The target is the DNA mismatch repair protein MutT from Pseudomonas, with this sequence: MEFTRDRFNGIIVNASSLPNDPQALQDAVDALVILIENERLALAWVTLPISNAQSIPIFTAAGFSFHSCLTDQLTLVRRPLDQVFVPFIPTHTVGAGAIVINEAGELLVVKERGTQGFKLPGGHVDNAERIQDSIEREVLEETGIESKF

The starting binder is an antibody Fv, made of heavy-chain (HC) and light-chain (LC) variable domains: VH: EVQLQESGPSLVKPSQTLSLTCSVTGDSVTKGFWSWIRKFPGNKLEYMGYILNNGITIYHPSLKSRISITRDTSKNQYYLQLNSVTTEDTATYYCASNTHYVWGAGTTVTVSS VL: DIVLTQSPATLSVTPGDSVSLSCRASQSISKTLHWYQQKSHESPRLLIKYATTLQSGIPSRFSGSGSGTDFTLSINSVETEDFGMYFCQQGFDGPRTFGGGTKLEIK

Backbone model:
């Protein structure tokens, strides 16, 4: 089993070096877990092409979890039970904007540097944030004005 | 200690099904991987296939259309069936533990009219 | 299929000689190569697993080396009980395959 080291005290397993024989793969993954524990690595990564899908149960039984999935591949990660940050790449982002009106019926708008015209305040919804909280946060950040949803 | 013993017919007619039993003592057939291997006249060895601990089977591609490996956990046995045999299937048949690297004594099967 | 080529086919030696048996794989199998001994009228016995690991109960005069495609089984000071057939077997990729064997015989 071949792997490379990353800058975060982790390793990236070379999936093309993995045996397709189930017994040989099990033995290789067992040895990898021992290496991770002896060296106290923060993370171990493997990206399996869809053709290696039969390898998934051996890796998950060894403590690897799903990280990300593309059409033709699945990335798995193993970390100690400690709360170690694992990079996440979202598949989608959600944008939210606000129509903010004062008591005189006037519309709040913003002007971005380098563009012509005005637009509504807004931006991306942060991970695990409620949409209404995101809108209130973005209005305050972009305009300095507190608003009520 | 793990021990394996093959049993079955020593003579099978062409076009019939060869059926062999492996009796296992010292470990459970639900643990590890269990295989069938044969040795042809002339000392050529062929790995026929094996059954995994979860019951999934993996077969040699040349045998895939006519081989079956099964198990009976209550008897602690696993089985080989080879359909449509020819004289070219004449061999000594071994069962083996992949986990313990232990082989049975072997049973010679002749395919002849 | 991964082809394993063993050489020589026959090796004639006198007890006390030191010998090396070769196994060459048609593609890289890393260290996933096992060595078996089979004496007349016996089932095969594992000698070396994963190219270099001596199986429990096997005399220390047996050793294995190699990785990738080229593997060697060495016997230091052959004893009379060592004569017989020697097979290599790969378990890296399916189907699992055996070499053609080397017959070690008395000169």
């Amino acid at each position: 089993m071949e792997f490379t080291r990353d800058r975060f005290n982790g390793i990236i397993v070379n999936a093309s070096s993995l045996p397709n024989d189930p017994q040989a793969l099990q033995d290789a993954v067992d040895a990898l877990v021992i290496l991770i524990e002896n060296e106290r690595l923060a993370l171990a990564w493997v990206t399996l092409p869809i053709s290696n899908a039969q390898s998934i149960p051996i890796f998950t039984a060894a403590g690897f979890s799903f990280h990300s999935c593309l059409t033709d591949q699945l990335t798995l990660v193993r970390r100690p039970l400690d709360q170690v940050f694992v990079p996440f790449i979202p598949t989608h982002t959600v944008g939210a904007g606000a129509i903010v009106i004062n008591e005189a019926g006037e519309l709040l708008v913003v002007k971005e540097r380098g563009t012509q015209g005005f637009k509504l305040p807004g931006g991306h919804v942060d991970n695990a944030e409620r949409i209404q909280d995101s809108i209130e946060r973005e209005v305050l950040e972009e305009t300095g004005i507190e608003s009520k949803f | 200690e793990v021990q394996l013993q093959e049993s079955g017919p020593s003579l099978v007619k062409p076009s019939q099904t060869l059926s062999l039993t492996c009796s296992v003592t010292g470990d459970s057939v639900t643990k590890g991987f269990w295989s069938w291997i044969r040795k042809f006249p002339g000392n050529k060895l062929e790995y026929m296939g094996y059954i995994l601990n979860n019951g999934i089977t993996i077969y040699h591609p040349s045998l895939k259309s006519r081989i079956s490996i099964t198990r009976d956990t209550s008897k602690n046995q696993y089985y080989l069936q080879l359909n449509s045999v020819t004289t070219e299937d004449t061999a000594t048949y071994y069962c083996a533990s992949n986990t313990h690297y232990v082989w049975g004594a072997g049973t010679t099967v002749t395919v002849s009219s | 299929d991964i082809v394993l080529t063993q050489s020589p086919a026959t090796l004639s030696v006198t007890p006390g000689d030191s010998v090396s048996l070769s196994c060459r794989a048609s593609q890289s199998i890393s260290k996933t190569l096992h060595w078996y001994q089979q004496k007349s009228h016996e089932s095969p016995r594992l000698l070396i697993k994963y190219a270099t690991t001596l199986q429990s109960g096997i005399p220390s005069r047996f050793s294995g080396s190699g990785s990738g495609t080229d593997f060697t089984l060495s016997i230091n000071s052959v004893e009379t009980e060592d004569f017989g057939m020697y097979f290599c077997q790969q378990g890296f990729d399916g189907p699992r395959t055996f070499g053609g064997g080397t017959k070690l015989e008395i000169k």

Numbering is sequential along each chain and follows no antibody scheme. The site is a short target loop, Leu18 to Asp21, together with the helical residues beside it, including Pro22, Gln23 and Asp27. At the start, HC Phe33, Tyr50, Leu52 and Ile58 gather around target Pro22, while LC CDR3 runs along the loop. Target Asp21 forms a salt bridge with LC Arg96 and a hydrogen bond with HC Tyr50, and target Asp27 is hydrogen bonded to LC Tyr50. All structures and binding effects here are model predictions, and experiments might show otherwise.

The first step combines LC G91K and LC F92Y, and the variant scores far below the starting design. LC Gly91 only grazes target Asp21 and Ala24, whereas LC Phe92 rests on target Leu18 and Pro19 and makes main-chain hydrogen bonds with Asn20 and Asp21. The variant cannot be placed reliably on the target, so its contacts are unknown. A long, charged lysine may not fit where glycine sat, though the new hydroxyl could also contribute. The starting design remains the running best.

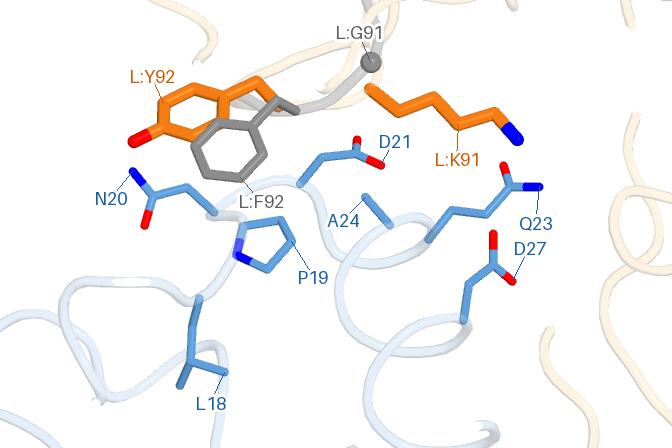
LC G91K and F92Y are shown near target Leu18 to Asp21, Gln23, Ala24 and Asp27, with old side chains in gray, new ones in orange and target residues in blue. The close-ups each come from a single predicted structure, whose polar contacts are dashed; only those that persist from model to model count as bonds in the text.

With HC I58Y and LC T32S, predicted affinity is essentially unchanged. Tyrosine at HC 58, in CDR2, lies against target Pro22 as isoleucine did, and serine at LC 32, in CDR1, keeps threonine's marginal contact with target Ala24. Elsewhere, the backbone of LC Gly94 loses its hydrogen bond to target Asn20. The largely similar contacts fit the neutral result, and the pair is not kept.

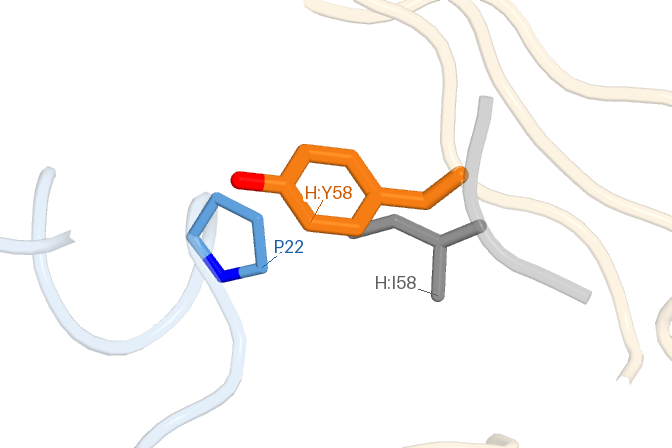
HC I58Y is shown beside target Pro22.

Pairing HC F33L with LC S30A gives a large predicted loss. HC Phe33, in CDR1, presses against target Pro22 and Gln23, while LC Ser30 only brushes target Met1. No dependable binding geometry emerges for the variant, and it is discarded. Aromatic faces generally pack well on proline, so removal of the ring is the likelier cause, although the two replacements are not tested separately.

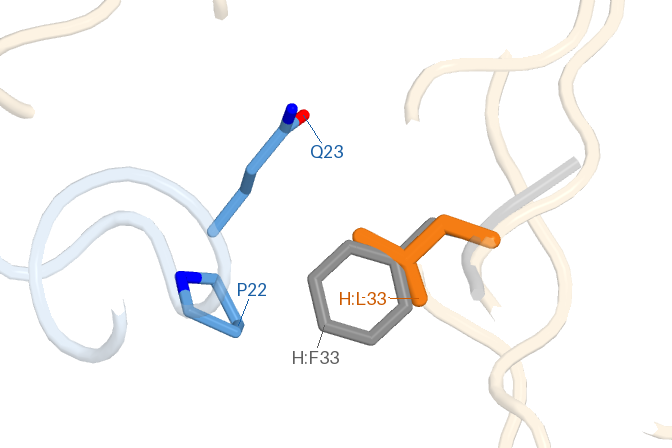
HC F33L is overlaid on the earlier design's pose, next to target Pro22 and Gln23.

The next step makes LC Y50Q and LC F92L, and the modelled interaction gets much weaker. In the running best, LC Tyr50 of CDR2 both lies against target Asp27 and hydrogen bonds to it, and LC Phe92 covers target Leu18 and Pro19. Glutamine can still donate a hydrogen bond and leucine is still hydrophobic, but neither offers a broad ring. That may be what is missing, though the variant's placement is too uncertain to tell. Neither replacement is retained.

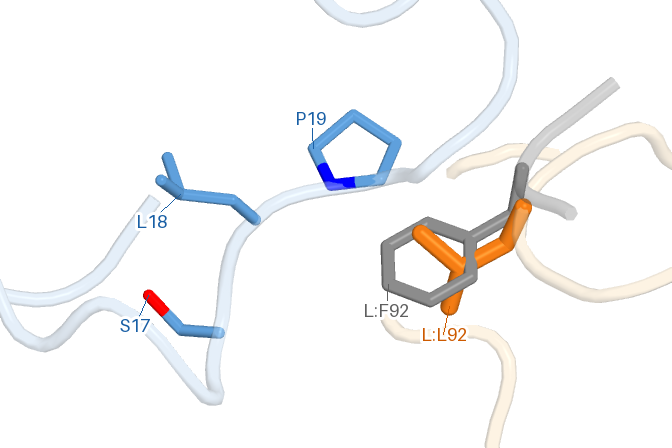
LC F92L is superimposed on the earlier design's pose, with target Ser17, Leu18 and Pro19.

HC G32N together with HC I58Y produces a predicted gain. Position 32 of the HC, in CDR1, has no persistent target contact as either glycine or asparagine, and HC Tyr58 meets target Pro22 just as isoleucine does. These contacts do not explain the gain. Because HC I58Y was earlier part of a neutral pair, an indirect effect of HC Asn32 on its loop is plausible, but LC T32S could also have masked a benefit from the tyrosine. Both replacements enter the running best.

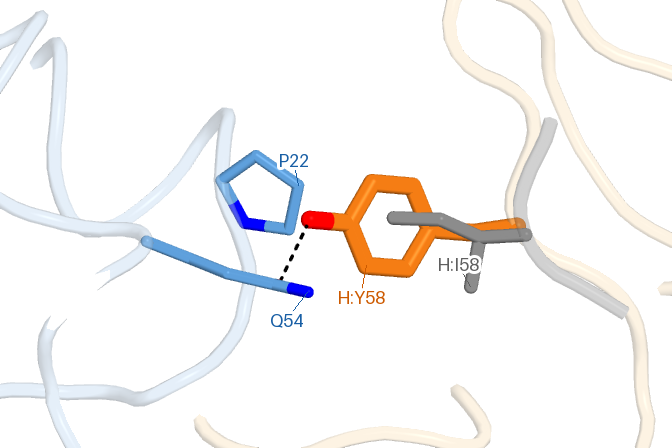
HC I58Y is shown with target Pro22 and Gln54.

When HC Y58P and LC Y50R are introduced, predicted affinity decreases sharply. The replaced tyrosines contact target Pro22 and Asp27, respectively, and the model finds no trustworthy arrangement for the variant. Proline restricts the backbone and lacks an amide hydrogen, so it may distort HC CDR2. Arginine could in principle pair with target Asp27, but there is no sign of such a benefit here. The running best stands.

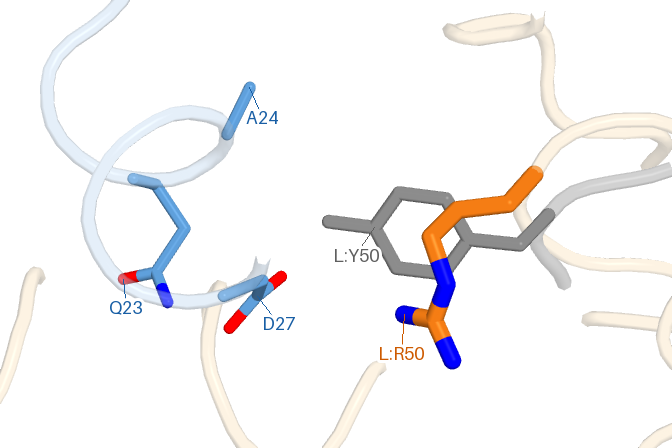
LC Y50R is shown near target Gln23, Ala24 and Asp27.

For LC Y50F with LC F92S, the predicted effect is strongly negative. Phenylalanine preserves the ring at LC 50 but lacks the hydroxyl that bonds to target Asp27. Serine at LC 92 removes the ring that, in the running best, lies on target Pro19. Either loss could matter, and the variant is not positioned well enough to distinguish them. Both replacements are dropped.

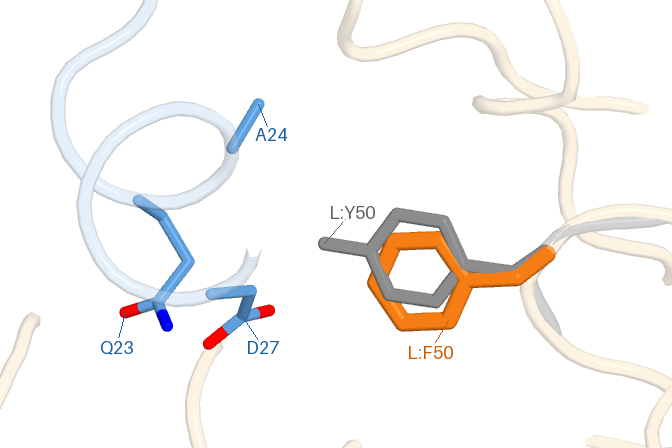
LC Y50F is laid over the earlier design's pose, beside target Gln23, Ala24 and Asp27.

A step in LC CDR3 introduces G91A and G94L, and this variant scores above the running best. LC Ala91 stays at the fringe of target Asp21 and Ala24, as glycine did. At LC 94, the backbone hydrogen bond to target Asn20 gives way to leucine packing across Asn20, Asp21 and Pro22. Nearby, LC Phe92 regains a contact with target Leu18, while LC Asp93 loses its packing on target Asn20 and its bond to that residue's backbone. The added surface of leucine is a reasonable explanation, but replacing glycines may also steady the loop, so the credit cannot be divided. Both are carried forward.

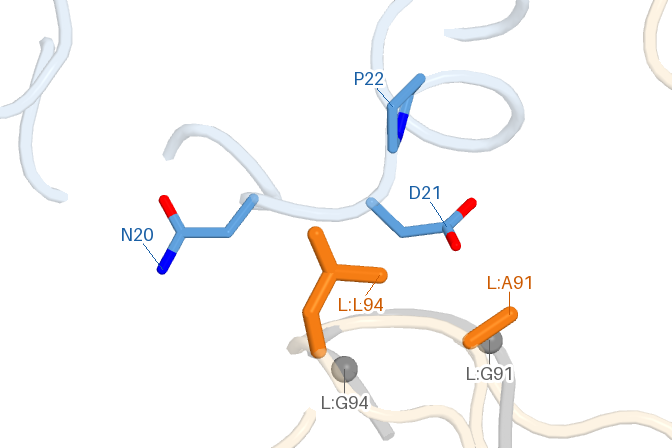
LC G94L and G91A are shown with target Asn20, Asp21 and Pro22.

LC Y50L and LC F92L together bring a large predicted loss. Leucine at LC 50 cannot reproduce tyrosine's side-chain hydrogen bond to target Asp27, and at LC 92 it offers less surface than phenylalanine for target Leu18 and Pro19. The modelled complex is too uncertain to reveal new contacts, but hydrophobic character alone seems insufficient at one or both positions. The variant is set aside.

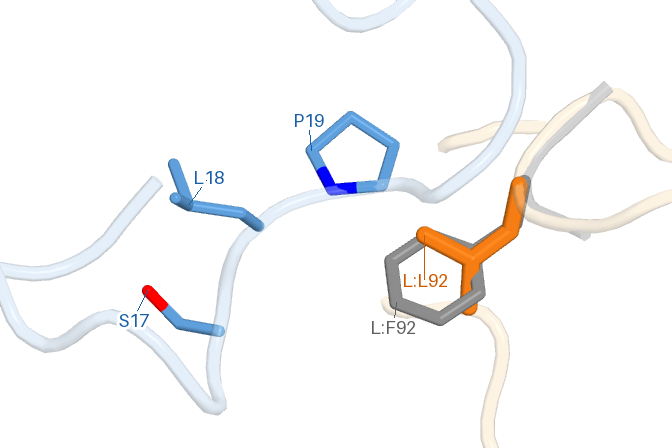
LC F92L is placed on the earlier design's pose, alongside target Ser17, Leu18 and Pro19.

With LC I29V and LC F92W, the modelled interaction gets stronger. Neither isoleucine nor valine at LC 29, in CDR1, holds a lasting contact with the target. LC Trp92 keeps the packing on target Leu18 and Pro19 and the main-chain bonds with Asn20 and Asp21, and it also reaches Ser17. The larger indole probably helps by covering more of this stretch, although an indirect contribution from LC Val29 is not excluded. This variant becomes the running best.

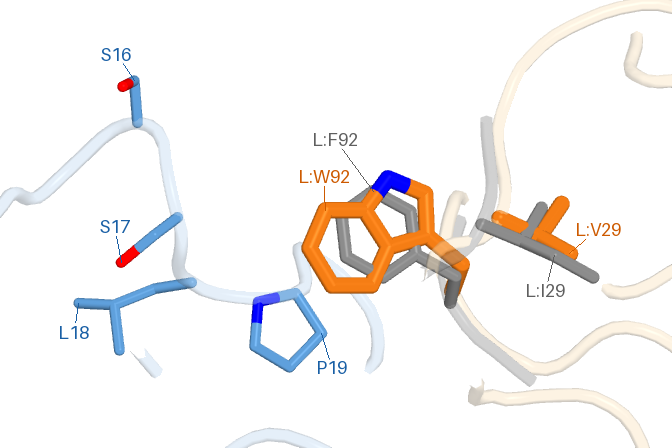
LC F92W and I29V are shown with target Ser16 to Pro19.

Combining HC F33L with LC Y50R has a strongly negative predicted effect. HC Phe33 by now contacts target Pro22, Gln23 and Gln26, whereas leucine only skims Pro22. LC Arg50 makes no stable target contact, so tyrosine's hold on target Asp27 disappears. HC Thr99 also loses a hydrogen bond to target Gln23, LC Trp92 leaves target Leu18, and LC Asp93 rearranges its contacts with target Asn20. Both replaced positions lose contact, so both may contribute, and neither change is kept.

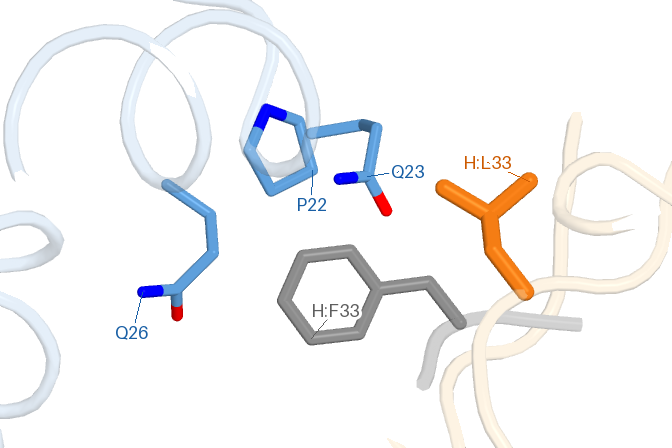
HC F33L is shown beside target Pro22, Gln23 and Gln26.

The variant carrying LC Y50R and the reversion LC W92F scores far below the running best. Arginine again fails to engage target Asp27. LC Phe92 retains target Pro19 and the main-chain bonds but not Ser17 or Leu18, and HC Thr99 again loses a hydrogen bond to target Gln23. Since phenylalanine served in earlier running bests, arginine is the stronger suspect, which suggests that opposite charge does not substitute for tyrosine's fit. The running best is unchanged.

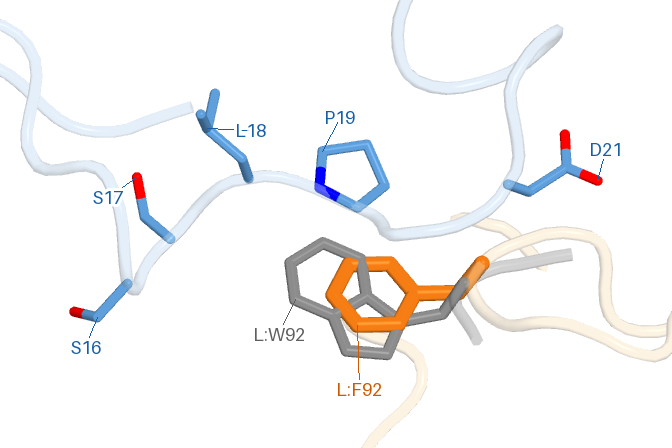
LC W92F is shown with target Ser16 to Pro19 and Asp21.

On making HC T99N and LC W92V, predicted affinity decreases greatly. HC Thr99, in CDR3, hydrogen bonds to target Gln23 through both backbone and side chain, and asparagine would present its polar groups differently. Valine is probably too short to span target Ser17 to Pro19 as tryptophan does. With no credible placement for the variant, both explanations remain inferences. The pair is not adopted.

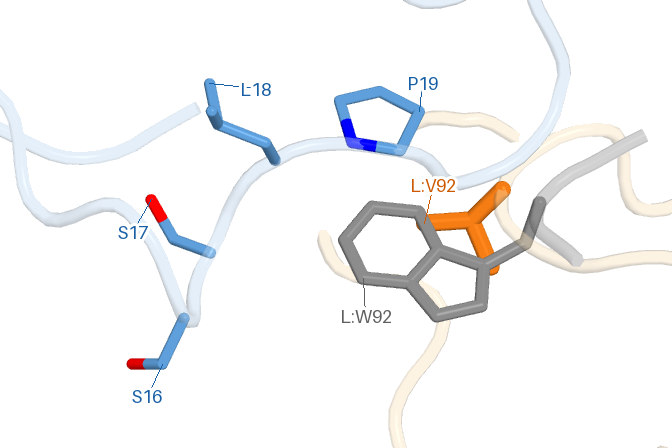
LC W92V is shown next to target Ser16 to Pro19.

HC F33Y paired with LC Y50N makes the modelled interaction much weaker. HC Tyr33 stays against target Gln23 but gives up Pro22 and Gln26, and the short LC Asn50 has no sustained target contact. The bonding around target Gln23 shifts as well: it gains hydrogen bonds with LC Arg96 and the HC Asn98 backbone, but loses one with HC Thr99, along with its packing on HC Asn98. The added hydroxyl may displace the ring at HC 33, though losing LC Tyr50 could itself account for the result. Neither replacement is retained.

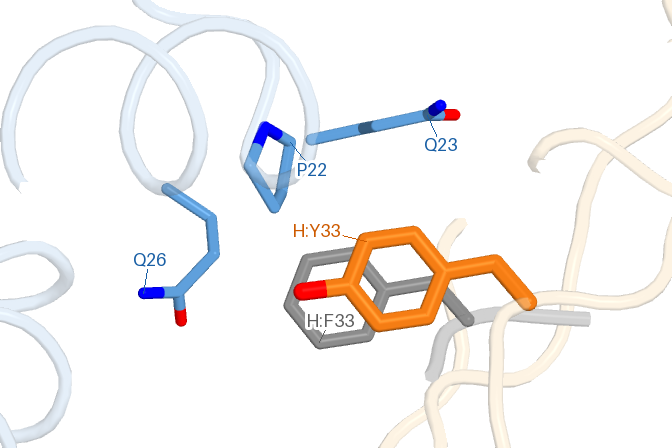
HC F33Y is shown near target Pro22, Gln23 and Gln26.

The best design overall carries HC G32N and I58Y with LC I29V, G91A, F92W and G94L. It scores far above the start, and its interface is predicted with moderate confidence. Its sequence is: VH: EVQLQESGPSLVKPSQTLSLTCSVTGDSVTKNFWSWIRKFPGNKLEYMGYILNNGITYYHPSLKSRISITRDTSKNQYYLQLNSVTTEDTATYYCASNTHYVWGAGTTVTVSS VL: DIVLTQSPATLSVTPGDSVSLSCRASQSVSKTLHWYQQKSHESPRLLIKYATTLQSGIPSRFSGSGSGTDFTLSINSVETEDFGMYFCQQAWDLPRTFGGGTKLEIK

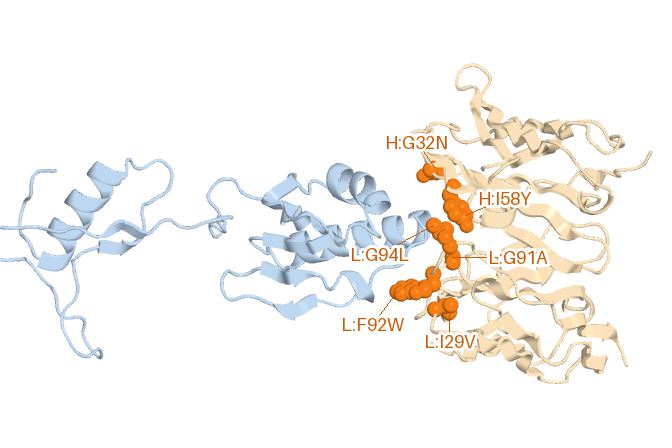
The whole final complex is shown with the target in pale blue, the binder in pale orange and the side chains that differ from the start as orange spheres.

Against this target, the predictions favor broad side chains over the loop and well-placed polar partners around it. In LC CDR3, they favor tryptophan at 92, covering target Ser17 to Pro19 while its backbone bonds to Asn20 and Asp21, together with leucine at 94 and a small residue at 91. Target Pro22 is enclosed by HC Phe33, Tyr50 and Leu52 and by LC Leu94, whereas HC Tyr58 is no longer among its steady contacts. The polar contacts join LC Arg96 and HC Tyr50 to target Asp21, LC Asp93 to target Asn20, HC Thr99 to target Gln23, and LC Tyr50 to target Asp27.

The predictions disfavor giving up LC Tyr50, since every variant with glutamine, arginine, phenylalanine, leucine or asparagine there shows a large predicted loss. The same holds for variants with leucine or tyrosine at HC 33, leucine, serine or valine at LC 92, proline at HC 58, asparagine at HC 99, or lysine at LC 91 alongside tyrosine at LC 92. All replacements are made in pairs, so these warnings are firmest where the loss recurs with different partners, above all at LC Tyr50.